User: A tryptophan on one of the target's helices sits in the middle of this site, between a tyrosine and a cluster of acidic residues. The target is bacterioferretin, a Dps family protein from Rhodoferax antarcticus, and the binder is a nanobody.

Target: MTSRSAHIQFTTAIERVPTIPGMSHWPMDGSASQHEVLGTLNDAMANAIVCLLRYRSHHFLARSARSYAAAWDFLDHSNNQQGHADLIAEQIVLLGGQPDFTPDKLLQQCRAEHTNDPTVTDMLSENLIAAHLLVDDYRQFIVFLRDAYPTTRRMLESILEVEQAHVVELAQLLQVESACAWPLRRGHESH

Starting nanobody: QVQLQESGGGLVQAGGSLRLSCAASGTSSGPYKDGWYRQAPGKQREWVAGISSGGVLMYADFVKGRFTISRDNAKNTVFLQMNSLKPEDTAVYYCNRRYIAGGGLYGPWGKGTQVTVSS

Here is the predicted structure of the unmutated complex.
């Protein structure tokens, strides 16, 4: 494979990897242990922080390119990822675990490849792919929790709703950026 | 659908001030982001400032410190207070709403309001 990370590309395309890796090992009968739930929550929390950093970086790059509508959405999405990480951390503590914010954990969620000098269209495309994959991962996590962890499930459902909104916003901006007749930076860059 | 009407433009000398209004009518569902944009003759329409339904603000760097965006929820109106105006601020100013949830693009553009800053 190529350097296409499934959901996490710190400024670039990267090899595909599930956003929440622990879920790939859950039994299909829904009998996940509390240890497995805590591990998956920590993976999701670390992923949220990595997404936060990617959105923050893209915010400043888009401002530099005078793509202020995109810059605004990236900042808003970055702030939402911080809130998601905090919600997940609270659930980890409530379940008797410890939130793992160590740099080693964050690096495990990162994919290696960076694209130098991404265009705003590149940033939108990268984030849209990541947002779609993240929506799928949260849906799977919710399914695997079933009725066993109702408070955790409700928390994840609130995050899923926000991630679905991120998909819509990113798709809207990508359409406008591709069409180039809109008030964003003039001169469309076709792909 | 929400309809947006711009007003408050005019002719002003450099250094002067204007306050633009964007009155929304109709019903809004879900989160949205309202934005002010401007377009000078022969140039692309560019984003100026924005305010979300949750009250989060952002400004283009070229207007920061001179313009202030705000909302009056009772009047369902967004304002753009423009101070220290410069001749390069001369443009038609538009407001537009983006819906954050749901599958729509930006709403239709209105006629805008002309701002002319004389030297």
């Amino acid at each position: 494979m190529t350097s296409r990370s499934a959901h996490i590309q710190f400024t670039t395309a990267i090899e595909r990897v599930p956003t929440i890796p622990g879920m790939s090992h859950w039994p299909m009968d829904g009998s996940a242990s509390q240890h497995e739930v805590l591990g998956t929550l920590n993976d999701a929390m670390a992923n949220a922080i990595v997404c936060l950093l990617r959105y923050r970086s893209h915010h400043f790059l888009a401002r530099s390119a005078r793509s202020y509508a995109a810059a605004w959405d990236f900042l808003d999405h970055s702030n939402n990822q911080q809130g998601h990480a905090d919600l997940i951390a609270e659930q980890i503590v409530l379940l008797g675990g410890q939130p793992d914010f160590t740099p080693d954990k964050l690096l495990q969620q990162c994919r290696a490849e960076h694209t130098n000098d991404p265009t705003v269209t590149d940033m939108l495309s990268e984030n849209l792919i990541a947002a779609h994959l993240l929506v799928d991962d949260y849906r799977q996590f919710i399914v695997f929790l079933r009725d066993a962890y109702p408070t955790t499930r409700r928390m994840l459902e609130s995050i899923l709703e926000v991630e679905q909104a991120h998909v819509v916003e990113l798709a809207q901006l990508l359409q406008v950026e591709s069409a180039c007749a809109w008030p964003l930076r003039r001169g469309h860059e076709s792909h | 659908q929400v309809q947006l009407q711009e007003s408050g433009g005019g002719l002003v000398q450099a250094g002067g001030s204007l306050r633009l209004s964007c009155a929304a009518s109709g019903t809004s569902s879900g989160p949205y982001k309202d934005g002010w944009y401007r377009q000078a003759p022969g140039k692309q329409r560019e984003w100026v400032a924005g305010i979300s339904s949750g009250g989060v603000l952002m400004y283009a760097d070229f207007v920061k410190g001179r313009f202030t965006i705000s909302r009056d929820n009772a009047k369902n109106t967004v304002f753009l207070q423009m101070n220290s105006l410069k001749p390069e601020d001369t443009a038609v100013y538009y407001c537009n709403r983006r819906y954050i949830a749901g599958g729509g693009l930006y709403g239709p553009w209105g006629k805008g309001t002309q701002v002319t800053v004389s030297s």

How do they meet?

Reply: The nanobody's framework and CDR2 cover target Y68 and W72, CDR1 meets the acidic cluster, and CDR3 lies along the helix bearing target E169. Numbering is sequential along each chain, without an antibody scheme. All structures and outcomes here are computed, and none of these nanobodies has been made or assayed.

User: Binder K33, in CDR1, rests against target W72 and forms salt bridges with D73, D76 and E169. True or false: relative to the start, K33T would favor binding.

Reply: False; it is predicted to disfavor binding strongly. No reliable pose emerges, probably because threonine is too short to reach the acids and has no charge to pair with them.

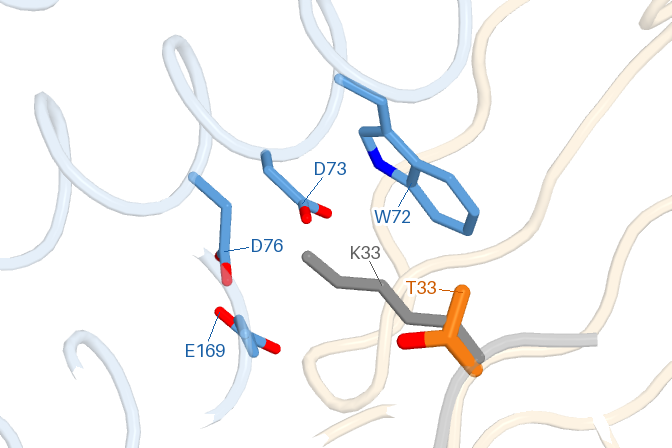
K33T laid onto the earlier pose, with the old side chain gray, the new one orange, and target W72, D73, D76 and E169 blue. In every panel, a dashed line is a polar contact in that particular model; the text counts only contacts that most of the models share.

User: Binder I51, in CDR2, only grazes target W72. Would the I51L design outcompete the start?

Reply: Plausibly not; they look evenly matched in the predictions. Leucine grazes the ring too, and new contacts from binder V56 to target W72 and D76 bring no net benefit.

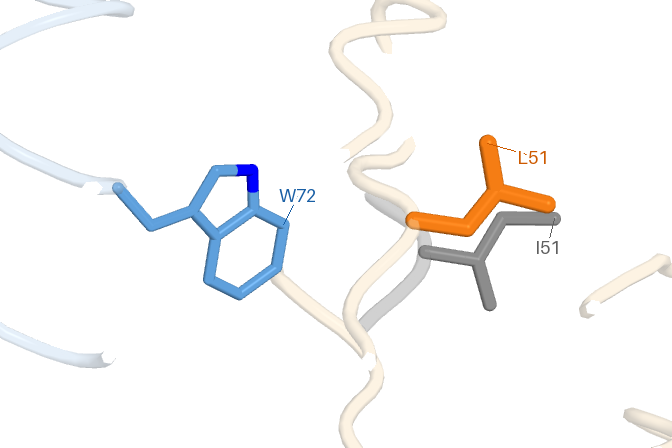
I51L beside target W72.

User: Binder M58, also in CDR2, nestles among target H59, R63, Y68, A71 and W72. Does the M58A design hold on more tightly?

Reply: Seemingly not; its predicted grip loosens greatly, and its placement becomes uncertain. Alanine likely leaves empty the hollow that methionine fills.

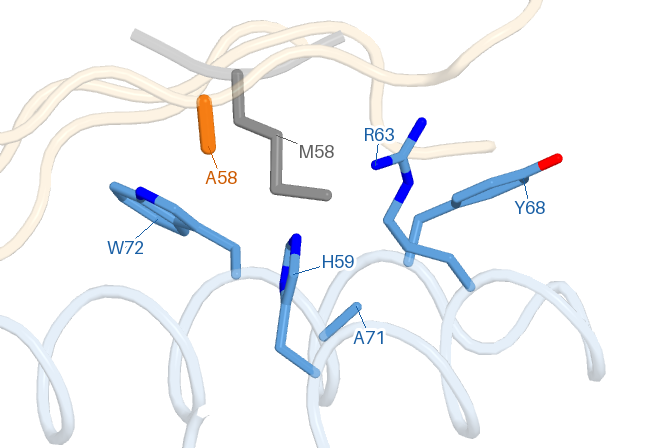
M58A among target H59, R63, Y68, A71 and W72.

User: Binder V56 in CDR2 brushes target W72, and binder R98 in CDR3 forms a salt bridge with target D73. True or false: V56L with R98Y would favor binding.

Reply: False; predicted binding is about unchanged, so the start remains the current lead. L56 lies against target W72 and D76, while Y98 trades the salt bridge for contact with target Q172. Gains and losses may cancel.

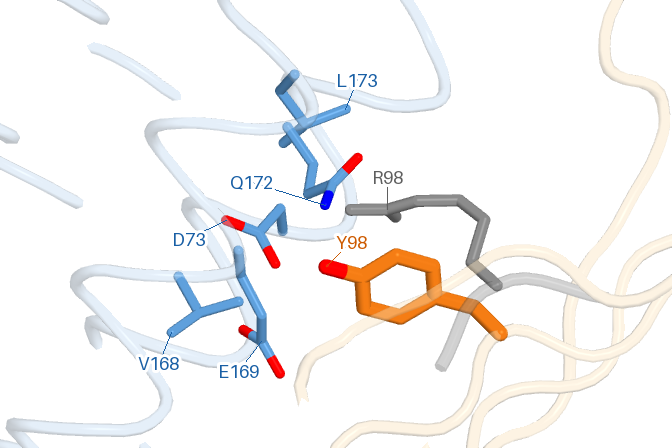
R98Y with target D73, V168, E169, Q172 and L173.

User: Would R98Y alone, replacing that same partner of target D73, outcompete the current lead?

Reply: Yes, by a wide predicted margin, and it becomes the current lead. The pose shifts, laying Y98 against target A165, V168 and E169, with a hydrogen bond to the A165 backbone. CDR3 also reaches target E161 and V162. A ring seems to suit this helix face, and V56L apparently cancels that benefit in the paired design.

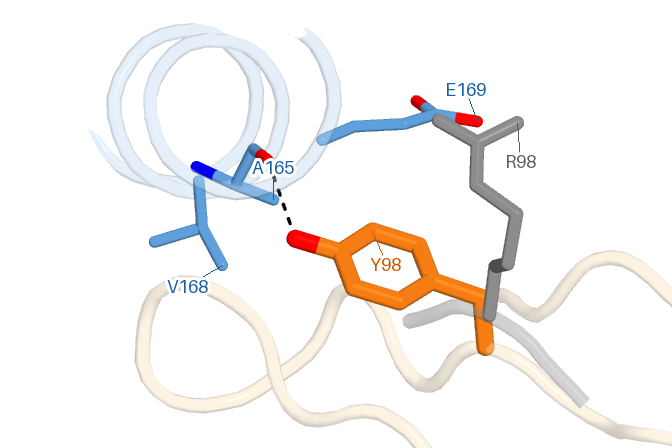
R98Y with target A165, V168 and E169, the old binder laid onto the new pose.

User: Binder G104, in CDR3, now skims target A165. Does the G104R design hold on more tightly?

Reply: Seemingly not; its modelled grip loosens. Arginine finds no lasting partner, and the pose moves. Contacts form elsewhere, but binder Y98 loses target A165 and V168, which may explain the cost.

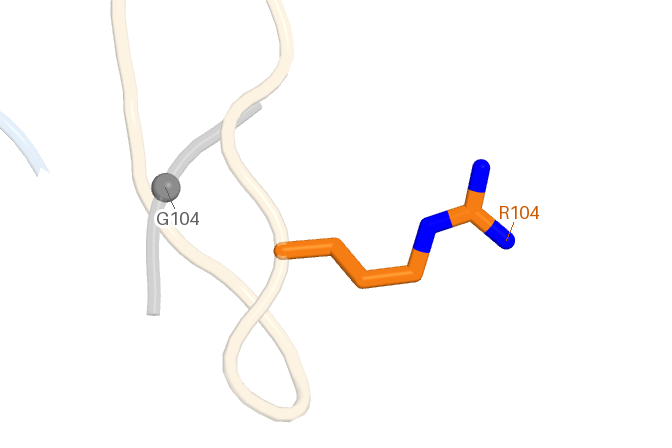
G104R, the old binder laid onto the new pose, with no target residue close enough to draw.

User: True or false: G104E, putting the opposite charge on that glycine near target A165, would favor binding.

Reply: False; it is expected to disfavor binding greatly. Glutamate also goes unpartnered, and binder Y98 loses the same contacts as the pose shifts. Since both charges hurt, the loop probably needs glycine's small size or flexibility.

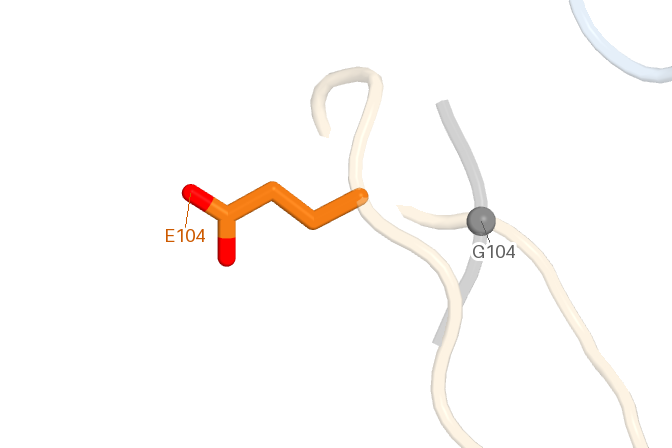
G104E, the old binder laid onto the new pose, with no target residue in range.

User: Binder S52 in CDR2 touches target W72, and binder I100 in CDR3 touches target V162 and A165. Would S52N with I100V outcompete the current lead?

Reply: Yes, the predictions suggest it would, and both edits are kept. N52 stays on target W72, V100 adds target E161, and binder Y106 gains a hydrogen bond to target E169, though some other CDR3 contacts lapse. This comparison cannot divide the credit.

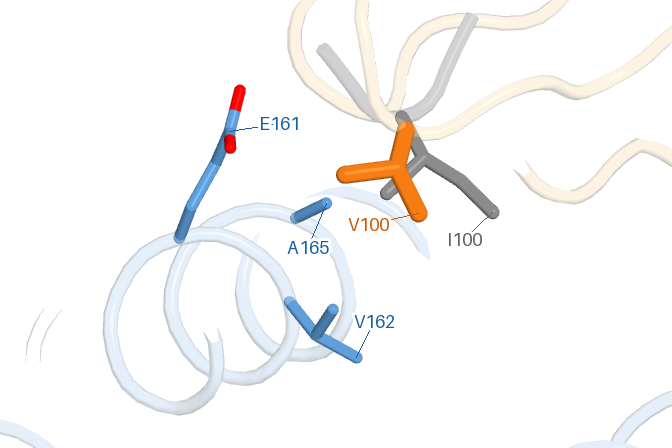
I100V with target E161, V162 and A165.

User: Binder G50 in CDR2 grazes target W72, while binder Y106 in CDR3 leans on target E169 and hydrogen-bonds to it. Does a design with G50Q and Y106T hold on more tightly?

Reply: Seemingly not; its computed grip is far looser, with no dependable pose. Glutamine may crowd the tryptophan, threonine may fall short of the glutamate, or both.

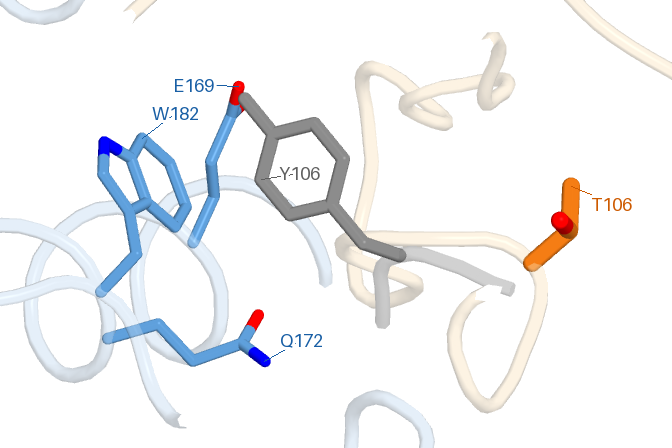
Y106T laid onto the earlier pose, with target E169, Q172 and W182.

User: Binder Y98 now rests on target A165 and E169. True or false: Y98H would favor binding.

Reply: True, as predicted, and this design becomes the current lead. H98 keeps target E169, while binder Y106 loses its hydrogen bond there. A smaller polar ring might sit more easily beside the acid, but the contacts do not explain the gain.

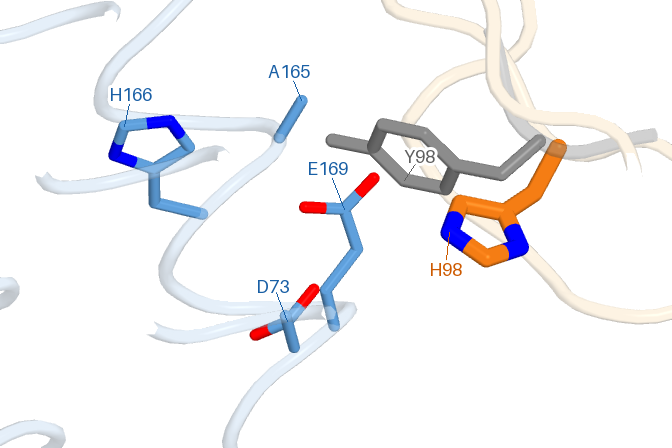
Y98H with target D73, A165, H166 and E169.

User: Binder G107, in CDR3, has no consistent contact with the target. Would G107D outcompete the current lead?

Reply: Plausibly not; they are modelled as evenly matched. Aspartate stays clear of the target too, and the edit is dropped.

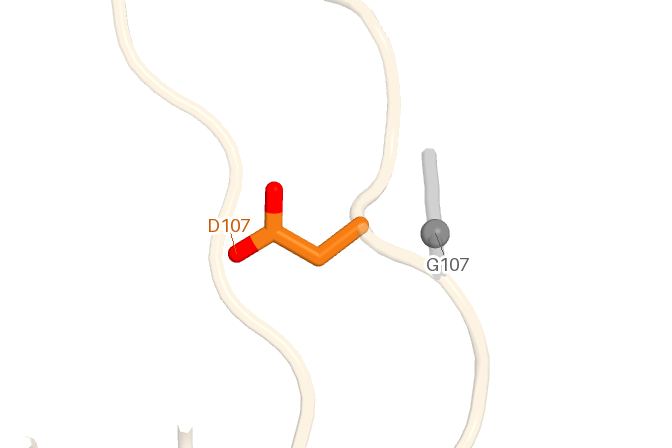
G107D, with no target residue near enough to draw.

User: Binder M58 sits against target R63, Y68, A71 and W72, and binder V100 against target E161, V162 and A165. Does a design with M58W and V100L hold on more tightly?

Reply: Seemingly not; its predicted grip weakens sharply, and no clear pose remains. Rigid, bulky tryptophan may overfill methionine's hollow, although leucine could share the blame.

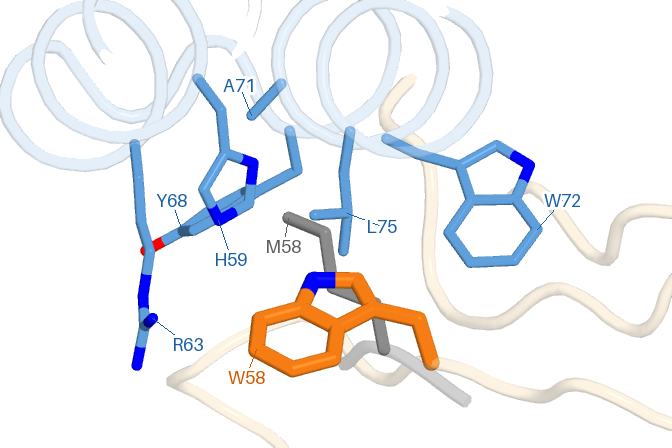
M58W among target H59, R63, Y68, A71, W72 and L75.

User: Binder G50 brushes target W72, and binder H98 contacts target E169. True or false: G50I with H98Y would favor binding.

Reply: False; computed binding is far poorer, with no settled pose. This design is the previous lead plus G50I, so the lost pose points to isoleucine. There is probably little room beside target W72, which also fits the design containing G50Q.

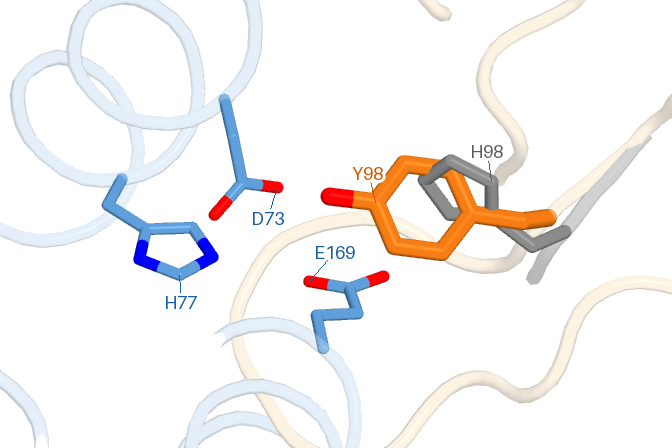
H98Y laid onto the earlier pose, with target D73, H77 and E169.

User: The backbone of binder G104 now hydrogen-bonds to target Q172, and binder L105 covers target V168. Would G104R with L105E outcompete the current lead?

Reply: No, it is predicted to lose heavily. R104 keeps the backbone bond, but E105 only skims target Q172, and the shifted pose pulls binder V100 off target E161 and V162. Losing either the flexible glycine or the nonpolar leucine could be responsible.

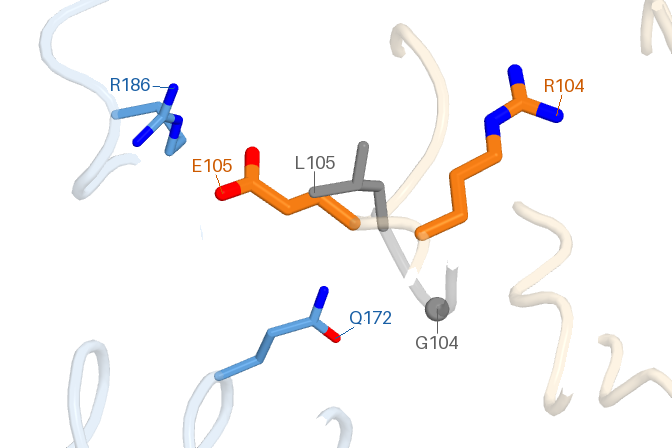
G104R and L105E with target Q172 and R186, the old binder laid onto the new pose.

User: Binder V100 meets target E161, V162 and A165. Does the V100T design hold on more tightly?

Reply: Seemingly not; its expected grip stays similar, and valine is retained. Threonine keeps target E161 and V162, suggesting that a similar branched shape suffices despite the hydroxyl.

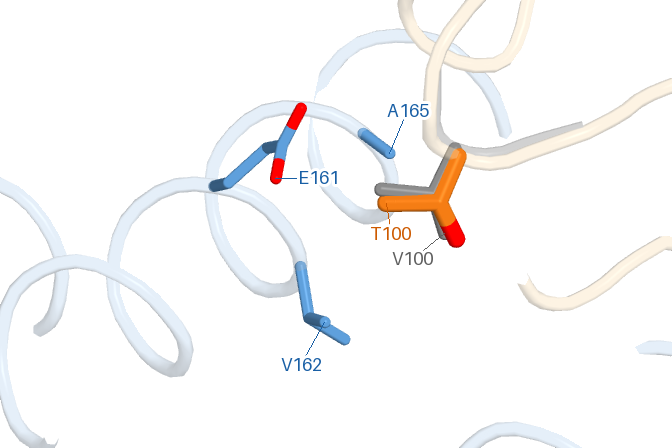
V100T with target E161, V162 and A165.

User: Binder N52 lies against target W72. True or false: N52S, restoring the original serine, would favor binding.

Reply: False; it is predicted to disfavor binding severely, leaving no trustworthy pose. Asparagine therefore seems important in the current lead, perhaps by covering the ring better. The contacts do not explain why earlier designs dock with serine.

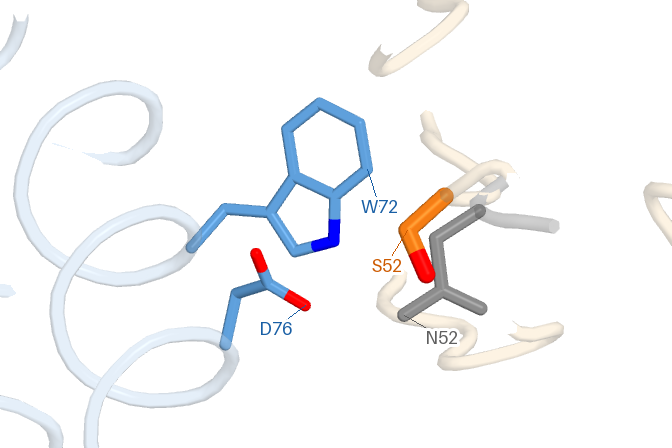
N52S with target W72 and D76.

User: Binder G103, in CDR3, lightly touches target A165 and V168. Would G103V outcompete the current lead?

Reply: No, the predictions put it far behind. Valine merely grazes target V168, and as the pose shifts, binder V100 loses target E161 and binder L105 loses target V168. A branched residue likely distorts this glycine-rich turn.

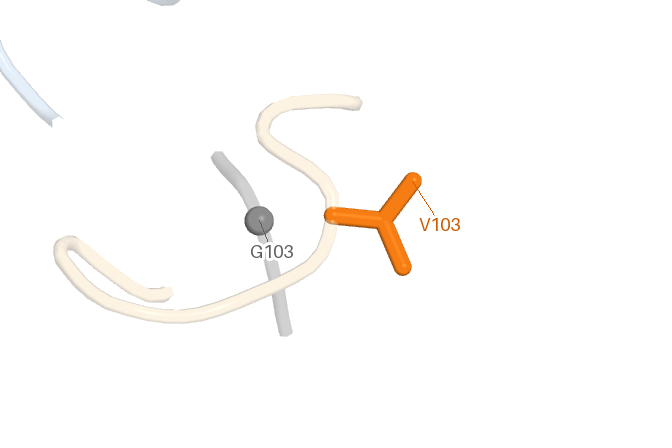
G103V, the old binder laid onto the new pose, with no target residue close enough to draw.

User: Binder K33 still pairs with target D73, D76 and E169, and both it and binder V56 touch target W72. Does a design with K33A and V56H hold on more tightly?

Reply: Seemingly not; its modelled grip is much weaker, and it cannot be placed reliably. Given K33T, losing the salt bridges is the likely cause, though histidine's own effect is unknown.

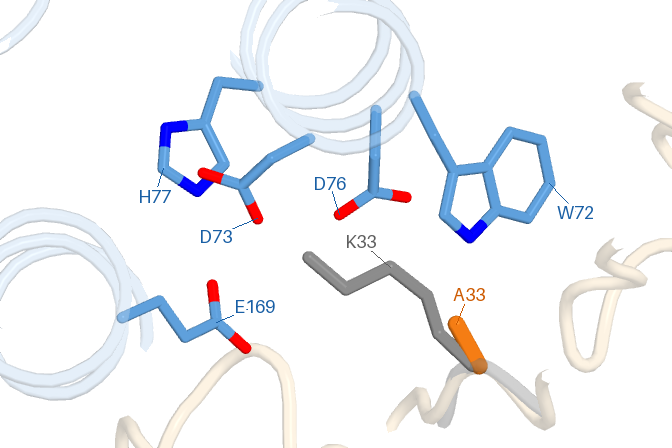
K33A laid onto the earlier pose, with target W72, D73, D76, H77 and E169.

User: Which design comes out best overall?

Reply: The one carrying S52N, R98H and I100V. It has a confidently modelled interface and is predicted to bind far better than the start.

Final nanobody: QVQLQESGGGLVQAGGSLRLSCAASGTSSGPYKDGWYRQAPGKQREWVAGINSGGVLMYADFVKGRFTISRDNAKNTVFLQMNSLKPEDTAVYYCNRHYVAGGGLYGPWGKGTQVTVSS

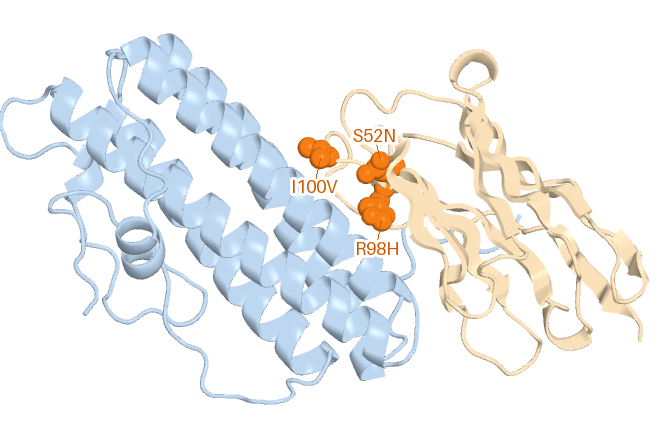
The final complex, target pale blue and binder pale orange, with side chains that differ from the start as orange spheres.

User: What does this target want from a binder?

Reply: The predictions favor a close fit around target W72. On the binder, that means lysine at 33 to pair with the neighboring acids, flexible nonpolar methionine at 58, asparagine at 52 and glycine at 50. Binder framework aromatics, untested by edits, also make contact: W47 and F62 with target Y68, and Y37 and W109 with target W182.

Along the helix bearing target E169, they favor a ring at binder 98, histidine over tyrosine, and a small branched residue at 100, valine or threonine. They argue against removing the charge at binder 33, shrinking 58, or replacing the glycines at 50, 103 and 104. Enlarging binder 56 or 58, making 105 acidic and shortening 106 also look unpromising, though that evidence comes only from paired edits.